The binder covers a patch of β-strands and neighbouring loops on a bacterial cupin type-2 domain-containing protein, a surface where aromatic side chains lie among charged and polar ones. The binder is a nanobody, whose three variable loops are called CDR1, CDR2 and CDR3. Every structure and binding effect described here is predicted by computation, not measured.

Target sequence: MQSKNIFSDIPASLKEEFFETLLSSKNIKIERIISYGHVTKEGEWYDQSQNEWVILLSGEAVLLFVDGEEVHLRGGDYINIPAHKKHRVSWTTPKQESVWLAIHY

Starting nanobody: QVQLVESGGGLVQAGGSLTLSCVASGRTYELNAVGWFRQAPGKEREFVAAINLNRGRTNYADSVKGRFTISRDDAKNTVYLQMNSLKPEETAVYYCAAAINIYSPGLPEYYDYWGQGTQVTVSS

Folding the sequences together gives this model.
Amino acid sequence: MQSKNIFSDIPASLKEEFFETLLSSKNIKIERIISYGHVTKEGEWYDQSQNEWVILLSGEAVLLFVDGEEVHLRGGDYINIPAHKKHRVSWTTPKQESVWLAIHY
Amino acid sequence: QVQLVESGGGLVQAGGSLTLSCVASGRTYELNAVGWFRQAPGKEREFVAAINLNRGRTNYADSVKGRFTISRDDAKNTVYLQMNSLKPEETAVYYCAAAINIYSPGLPEYYDYWGQGTQVTVSS
């Protein structure tokens, strides 16, 4: 078996957020997300059929929920987003890559 | 191993509507995006629309915004493209494509699986 590192193989240039599957089965998906100042377009909301547990491993970001709640994240911070709880990424730092690990369950 | 099958193409009058379907089979839980592309004779394949299967985010080419809608039915492993107010210049073969990773939804080189295509003909 070979180990991998979640901070390796980050693309040098990103026009949009990069979503990469790390593990996928019928009941669970694990993905790496790379942001570099990218945000969810204003007026657009994520509305997901699965729960999402997500951790920001490095970088800085703000999540905005449809009820107006803002959640500020820095490296090490995590949150569980219930299915169908509408949200968007309203800000990610333009100063470095933001590396996320998301689990859909 | 994923197979994609498009359907719903055909002949339609300008200003008309048509719905395309893309049915996925195989290891479909590996997929994170589905996109629609089209290719008219003598032209390069161009992006039409895409959907992020995990997050529901959609992307559209500027030329189709407000007229086309991409949607999905996860229970059927099917993605739809509703095309309204069709124009003769939208005559093309429409391809469904799917991606394991979402790097740039508008670029065909980032899609891992492709359907055979379905012809849409819009007459004046």
């Amino acid at each position: 078996m070979q180990s991998k590192n979640i901070f390796s193989d980050i693309p040098a240039s990103l026009k949009e957020e990069f979503f990469e599957t790390l593990l996928s089965s019928k009941n669970i998906k694990i993905e790496r997300i790379i942001s570099y100042g990218h945000v969810t377009k204003e007026g657009e909301w994520y509305d997901q059929s699965q729960n999402e547990w997500v951790i920001l491993l490095s970088g800085e970001a703000v999540l905005l929920f449809v009820d107006g709640e803002e959640v500020h994240l820095r490296g090490g911070d995590y949150i569980n987003i219930p299915a169908h709880k509408k949200h968007r990424v309203s800000w990610t730092t333009p100063k470095q890559e933001s590396v996320w690990l998301a689990i859909h369950y | 191993q994923v197979q994609l099958v498009e359907s719903g193409g055909g002949l339609v009058q300008a200003g008309g509507s048509l719905t395309l379907s893309c049915v996925a089979s195989g290891r479909t839980y590996e997929l994170n995006a589905v996109g629609w592309f089209r290719q008219a004779p003598g032209k390069e394949r161009e992006f039409v629309a895409a959907i992020n299967l995990n997050r529901g985010r959609t992307n559209y080419a500027d030329s189709v915004k407000g007229r086309f809608t991409i949607s999905r039915d996860d229970a059927k492993n099917t993605v739809y493209l509703q095309m309204n107010s069709l124009k003769p210049e939208e005559t093309a073969v429409y391809y469904c494509a799917a991606a394991i990773n979402i790097y740039s939804p508008g670029l065909p080189e980032y899609y891992d699986y492709w359907g055979q295509g379905t012809q849409v003909t819009v007459s004046s």

Residues are numbered sequentially along each chain, not by an antibody scheme. Each mutant is made from the running best and compared with it, beginning with the starting nanobody.

## Positions 29, 54 and 101

Q: Do p.Tyr29Phe, p.Asn54Asp and p.Asn101Ser together weaken or strengthen predicted binding?

A: They weaken it, and the mutant is dropped. Originally, Tyr29 in CDR1 lies against target residues Ser24 to Lys26, Asn54 in CDR2 hydrogen-bonds to target Lys29 and Glu31, and Asn101 in CDR3 bonds to the backbone of target Thr21. The mutant cannot be placed reliably on the target, so its contacts are unknown and no single change can be blamed.

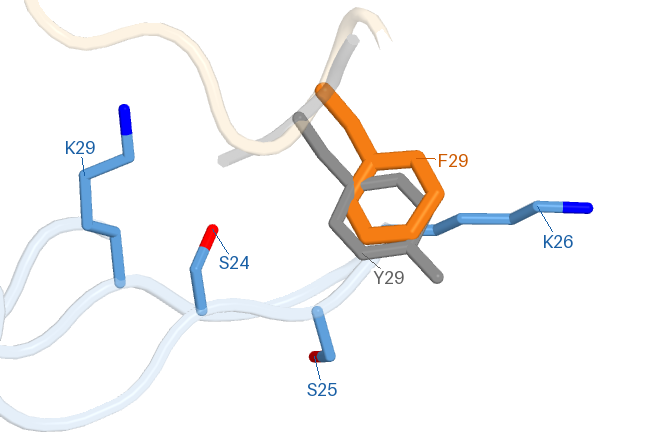
The p.Tyr29Phe site, with the old side chain in gray, the new one in orange and target Ser24, Ser25, Lys26 and Lys29 in blue. In every panel, a dashed line is a polar contact in that particular model; a bond that most other predictions lack is treated as absent in the text.

## Arginine at 29

Q: Could p.Tyr29Arg boost the binder's hold on the target?

A: No, predicted binding stays about level, and Tyr29 remains. Arginine gives up the contacts with target Ser24 and Ser25 but still touches Lys26, and it hydrogen-bonds to the Lys26 backbone and, through its own backbone, to target Lys29. Binder Glu30 also gains a backbone bond to target Thr21. Gains and losses may cancel.

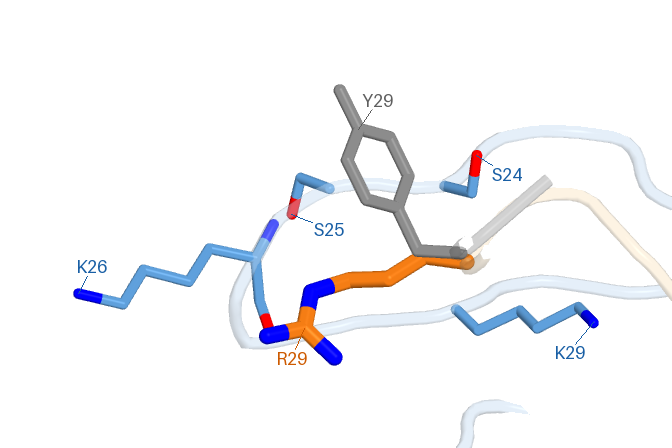
The change p.Tyr29Arg beside target Ser24, Ser25, Lys26 and Lys29.

## Positions 31, 58 and 104

Q: Following p.Leu31Phe, p.Thr58Asn and p.Ser104Asp, how does the binder compare with the running best?

A: It is predicted to bind better, and all three changes carry forward. The contacts do not show why. CDR1 position 31 keeps its backbone bond to target Lys29, CDR2 position 58 loses a faint touch on target Glu44, and Asp104 in CDR3 puts a negative charge near target Glu16, normally an unfavorable pairing. This mutant alone cannot assign the credit.

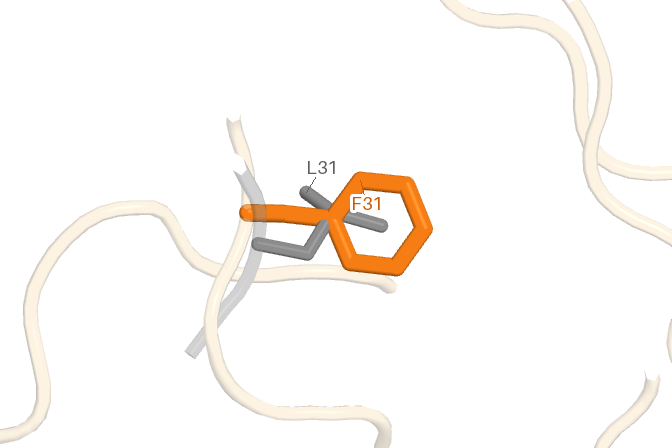
The change p.Leu31Phe, with no target residue near enough to draw.

## Methionine at 57

Q: What happens to affinity when p.Arg57Met is introduced?

A: Predicted affinity rises, and Met57 joins the running best. This CDR2 arginine forms a salt bridge with target Glu17 in the starting design, but in the design being changed it only rests on target Tyr46. Methionine touches both Tyr46 and Glu44. A flexible, uncharged chain plausibly suits an aromatic surface better than a charge without a partner.

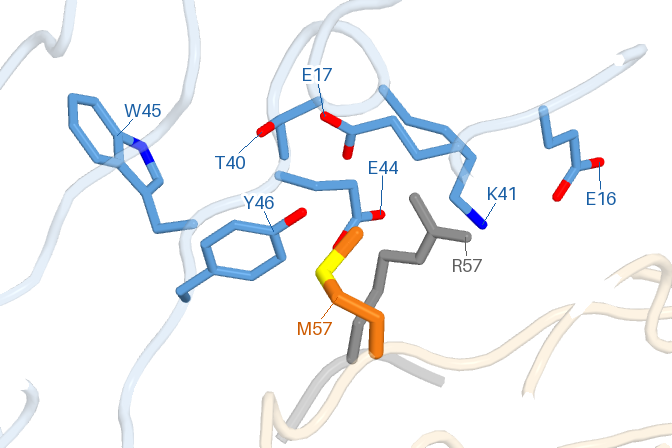
The change p.Arg57Met near target Glu17, Glu44 and Tyr46.

## Leucine at 55

Q: Does p.Arg55Leu weaken or strengthen binding?

A: It greatly weakens predicted binding, so Arg55 stays. This CDR2 arginine lies against target Phe19 and Tyr46, hydrogen-bonds to Gln48 and forms salt bridges with Glu31 and Glu52. Leucine keeps the aromatic contacts and adds a backbone bond to target Asp47, but offers the two glutamates nothing. Losing that charge pairing probably explains the drop.

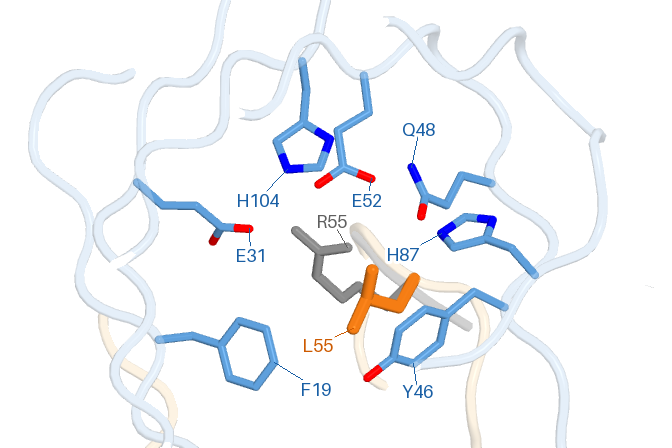
The change p.Arg55Leu among target Phe19, Glu31, Tyr46, Gln48 and Glu52.

## Phenylalanine at 103

Q: Could p.Tyr103Phe boost binding to the target?

A: No, binding is expected to stay level, and Tyr103 is retained. Both rings, carried on CDR3, meet target Phe18, and phenylalanine also reaches Pro11 and Leu14. The tyrosine hydroxyl has no steady partner in this running best, which may be why removing it matters little.

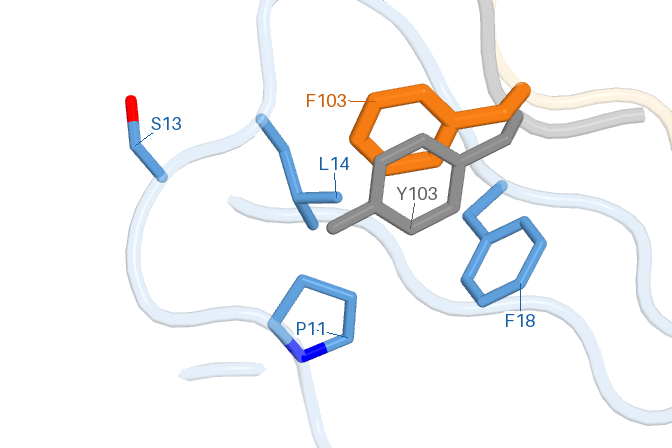
The change p.Tyr103Phe beside target Pro11, Leu14 and Phe18.

## Serine at 102

Q: Following p.Ile102Ser, how does the binder compare with the running best?

A: It binds worse in the prediction, and Ile102 stays. This CDR3 isoleucine covers target Phe19 while their backbones hydrogen-bond. Serine loses both interactions and touches Phe18 instead, and binder Ile100 and Asn101 lose packing against target Thr21 and Glu20. A sizeable hydrophobic side chain seems to seat this stretch on the target strand.

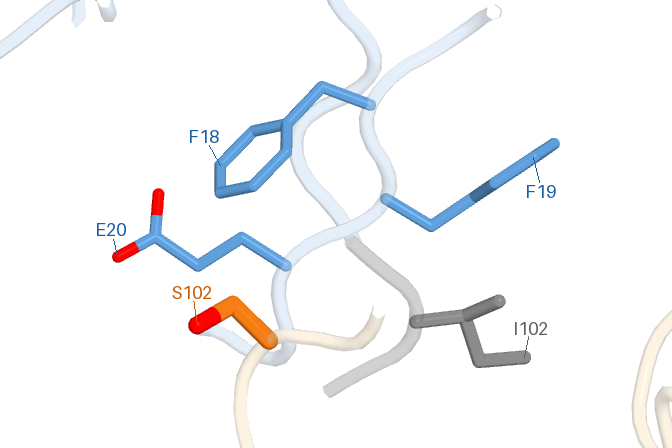
The change p.Ile102Ser by target Phe18, Phe19 and Glu20, with the old binder overlaid on the new pose.

## Leucine at 31

Q: What happens to affinity when p.Phe31Leu is introduced?

A: Computed affinity falls, so Phe31 is kept. Phenylalanine only grazes target Lys29 here, whereas leucine makes a backbone bond to it, but binder Asn54 loses its hydrogen bond to target Glu31. This reversal suggests that Phe31 contributed to the earlier three-change gain, perhaps by shaping the binder's loops.

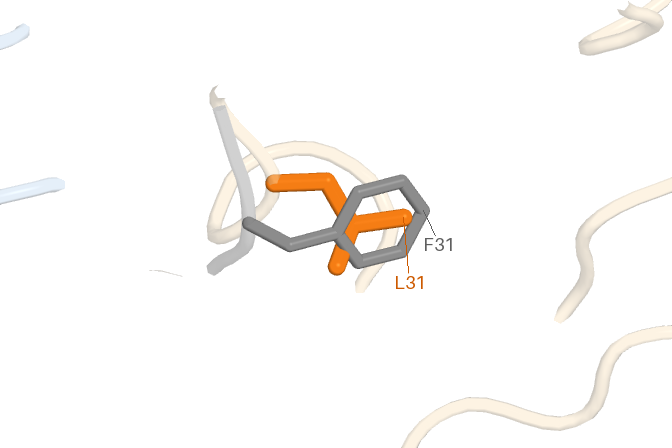
The change p.Phe31Leu, with no target residue within drawing range.

## Valine at 100

Q: Does p.Ile100Val weaken or strengthen binding?

A: It strengthens predicted binding, and Val100 carries forward. Both residues nestle against target Thr21 and bond to it through their backbone. The difference appears farther along CDR3, where Tyr103 gains contact with target Leu14 and a hydrogen bond to the Lys15 backbone. A side chain one carbon smaller may let the loop settle more closely.

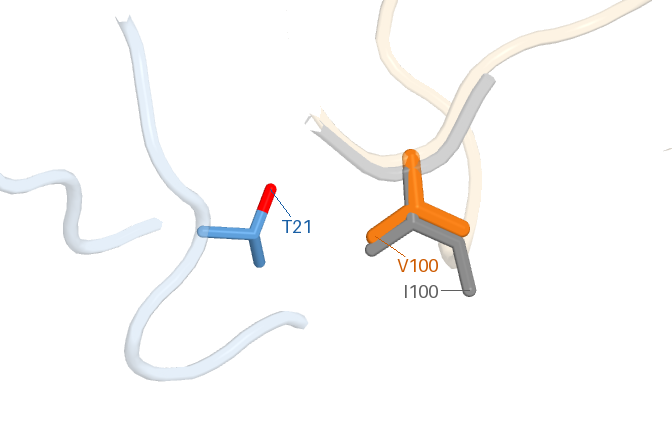
The change p.Ile100Val next to target Thr21.

## Serine at 32

Q: Could p.Asn32Ser boost binding to the target?

A: Yes, it is predicted to, and this mutant becomes the running best. The CDR1 asparagine hydrogen-bonds to target Thr21 and Lys29, while serine keeps only the Thr21 bond. Target Lys29, however, gains a backbone bond from binder Tyr29, replacing that residue's bond to Ser24, and packing from binder Asn54. The smaller side chain may make room for its neighbours.

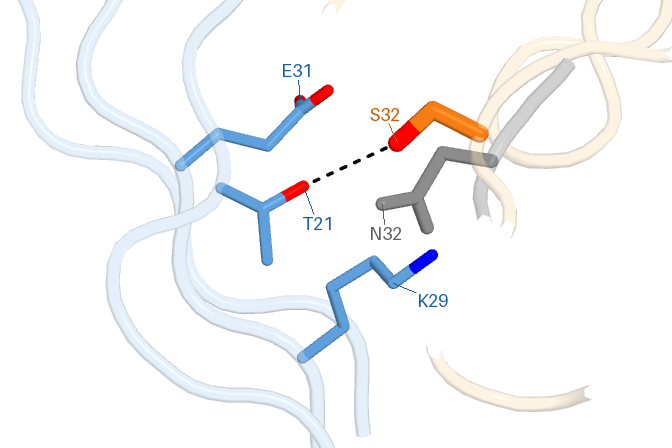
The change p.Asn32Ser near target Thr21, Lys29 and Glu31.

## Valine at 101

Q: Following p.Asn101Val, how does the binder compare with the running best?

A: Its modelled binding is far worse, and Asn101 stays. Asparagine lies against target Glu20 and hydrogen-bonds to the Thr21 backbone. Valine touches Phe18 and Glu20, but its side chain cannot form that bond, and binder Val100 loses its hold on Thr21 too. The amide probably fastens this part of CDR3 in a way that hydrophobic contact cannot replace.

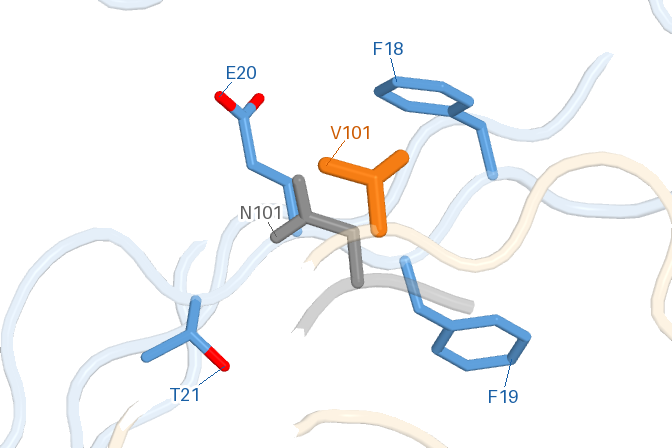
The change p.Asn101Val along target Phe18, Phe19, Glu20 and Thr21.

## Lysine at 55

Q: What happens to affinity when p.Arg55Lys is introduced?

A: Predicted affinity falls, and the change is discarded. Lysine keeps the packing and the salt bridge to target Glu52, and adds a hydrogen bond to His87, but it loses the bridge to Glu31. Binder Asn54 and Tyr103 also lose hydrogen bonds. Positive charge alone seems insufficient, since arginine's broad guanidinium group can span both glutamates.

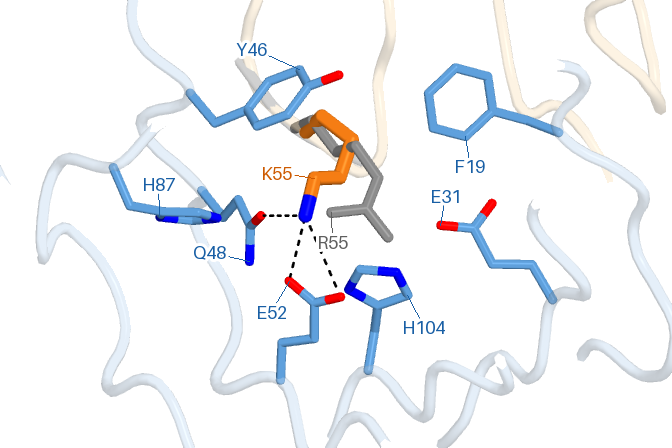
The change p.Arg55Lys among target Glu31, Gln48, Glu52 and His87.

## Valine at 29

Q: Does p.Tyr29Val weaken or strengthen binding?

A: It weakens binding in the model, so Tyr29 remains. Valine keeps the backbone bond to target Lys29 and adds one to Ser24, but the ring's packing across Ser24, Ser25 and Lys26 disappears. A short side chain apparently cannot cover this stretch.

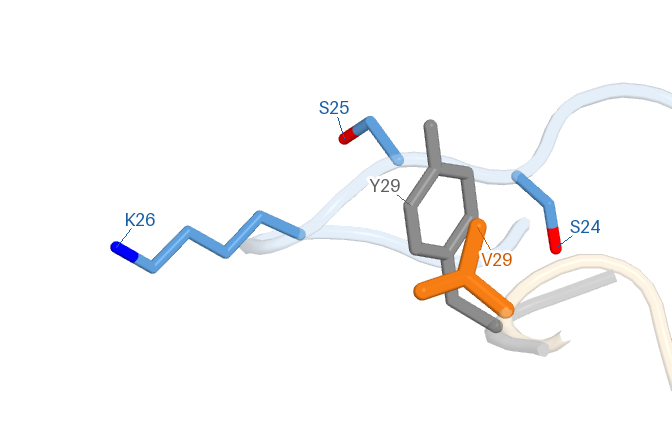
The change p.Tyr29Val beside target Ser24, Ser25 and Lys26.

## Tryptophan at 103

Q: Could p.Tyr103Trp boost binding to the target?

A: No, it is expected to reduce binding, and Tyr103 stays. In this running best, tyrosine touches target Leu14, Glu16 and Phe18 and hydrogen-bonds to the Lys15 backbone. Tryptophan retains only Phe18 and picks up Pro11. Given the earlier tolerance of phenylalanine, the double ring may simply be too bulky to lie along this loop.

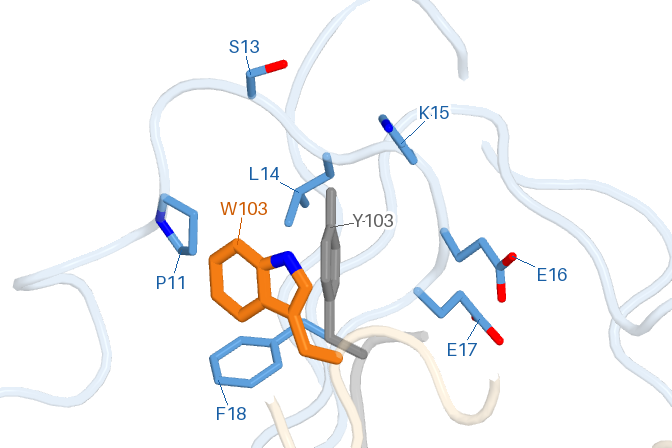
The change p.Tyr103Trp near target Pro11, Leu14, Lys15, Glu16 and Phe18.

## Lysine at 29

Q: Following p.Tyr29Lys, how does the binder compare with the running best?

A: It is predicted to bind worse and is set aside. The new lysine touches target Lys26 and makes backbone bonds to target Ser24 and Lys29, but loses the packing on both serines. Arginine was tolerated in an earlier design, so charge alone is an unlikely cause. A flat group, whether ring or guanidinium, may fit better.

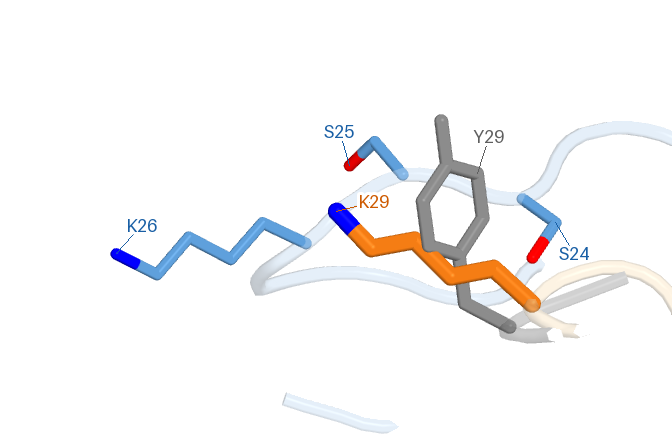
The change p.Tyr29Lys alongside target Ser24, Ser25 and Lys26.

## Isoleucine at 55

Q: What happens to affinity when p.Arg55Ile is introduced?

A: Predicted affinity falls sharply, and Arg55 is retained. Isoleucine still meets target Phe19, Tyr46 and Gln48, but both salt bridges and the hydrogen bond to Gln48 vanish. New hydrogen bonds elsewhere do not compensate. As with leucine, filling the site without answering its negative charge appears costly.

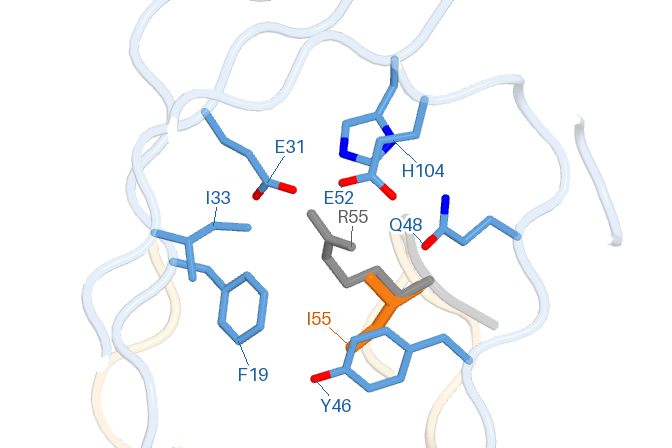
The change p.Arg55Ile among target Phe19, Glu31, Tyr46, Gln48 and Glu52.

## Positions 32, 100 and 101

Q: Do p.Ser32Glu, p.Val100Leu and p.Asn101Thr together weaken or strengthen binding?

A: They greatly weaken predicted binding, and none is kept. Glu32 makes more contacts than serine but brings its negative charge near target Glu31. Leu100 only brushes target Thr21, which valine holds closely, and Thr101 lacks asparagine's bond to the Thr21 backbone. Any of these could contribute.

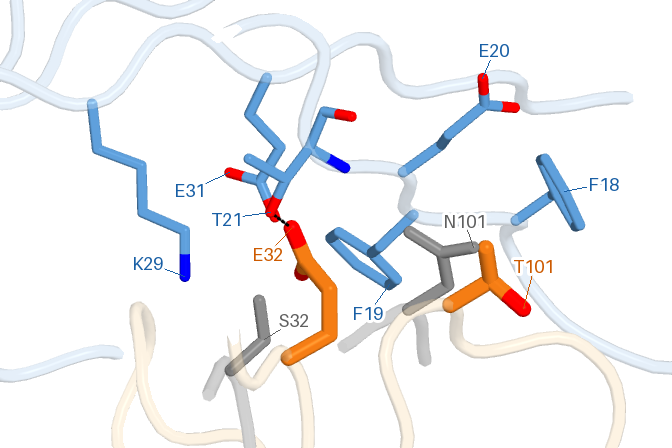
The changes p.Ser32Glu and p.Asn101Thr near target Phe19, Glu20, Thr21 and Glu31.

## Tyrosine at 30

Q: Could p.Glu30Tyr boost binding to the target?

A: No, the prediction is for weaker binding, and Glu30 stays. This CDR1 glutamate only skims target Thr21, Ser24 and Lys29, whereas tyrosine rests against Ser24. The contacts do not explain the loss, although a loose attraction between the glutamate and target Lys29 might matter.

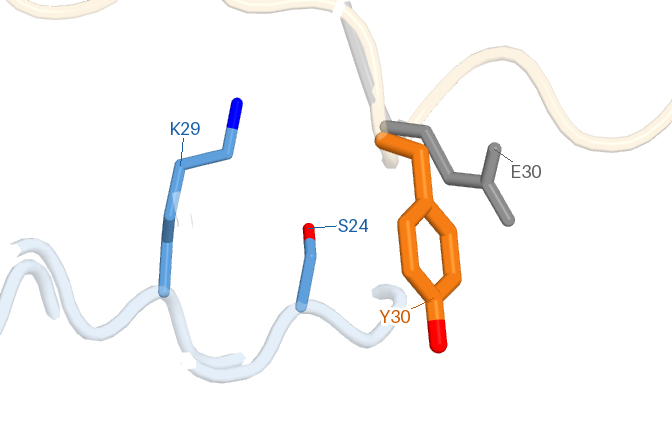
The change p.Glu30Tyr beside target Ser24 and Lys29.

## Positions 100, 102 and 103

Q: Following p.Val100Phe, p.Ile102Ala and p.Tyr103Phe, how does the binder compare with the running best?

A: It is computed to bind far worse, and the running best stands. Phe100 keeps the backbone bond to target Thr21 but not the packing. Ala102 loses the backbone bond to target Phe19 and scarcely reaches it. Phe103 leaves the target's Leu14 to Glu16 loop for Phe18 to Glu20. CDR3 seems to shift, but the changes cannot be judged separately.

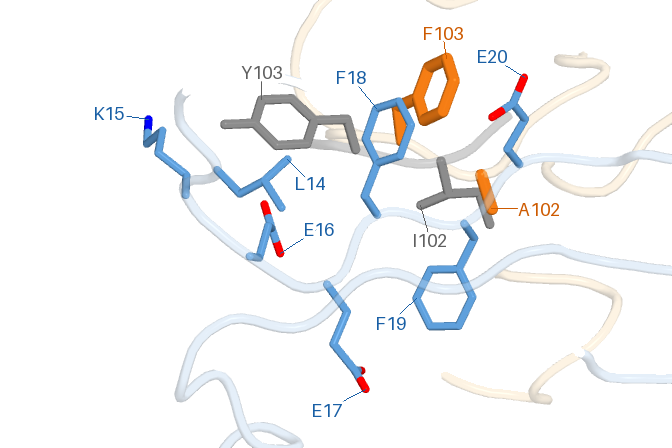
The changes p.Tyr103Phe and p.Ile102Ala along target residues Leu14 to Glu20.

## The overall best design

The best design is the one produced by p.Asn32Ser, which also carries p.Leu31Phe, p.Arg57Met, p.Thr58Asn, p.Ile100Val and p.Ser104Asp. It is predicted to bind far better than the starting nanobody, and its interface is modelled with confidence.

Final sequence: QVQLVESGGGLVQAGGSLTLSCVASGRTYEFSAVGWFRQAPGKEREFVAAINLNRGMNNYADSVKGRFTISRDDAKNTVYLQMNSLKPEETAVYYCAAAVNIYDPGLPEYYDYWGQGTQVTVSS

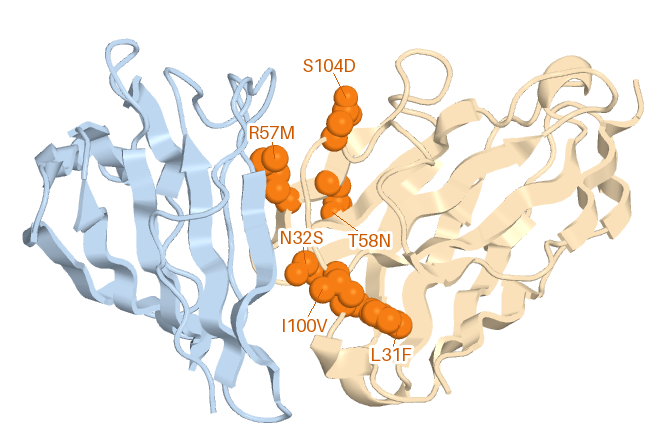
The whole final complex, with the target in pale blue, the binder in pale orange and side chains that differ from the start as orange spheres.

## What this target wants from a binder

The predictions favor arginine at binder position 55, bridging target Glu31 and Glu52 while lying against Phe19 and Tyr46. Nearby, they favor uncharged methionine over arginine at 57. Asn54 bonds to target Lys29 and Glu31, though it was never changed alone.

Along the target strand from Phe18 to Thr21, they favor compact valine at 100, asparagine's amide at 101 and hydrophobic isoleucine at 102, followed by a single aromatic ring at 103. In CDR1, they favor a large, flat-ended side chain such as tyrosine at 29, glutamate over tyrosine at 30, phenylalanine at 31 and small, polar serine at 32.

The changes to avoid, by these predictions, are above all aliphatic residues at 55 and valine at 101, followed by lysine at 55, serine at 102, tryptophan at 103 and valine or lysine at 29. Added contacts do not appear to make up for losing the salt bridges to the target's glutamates or the hydrogen bonds along its strand.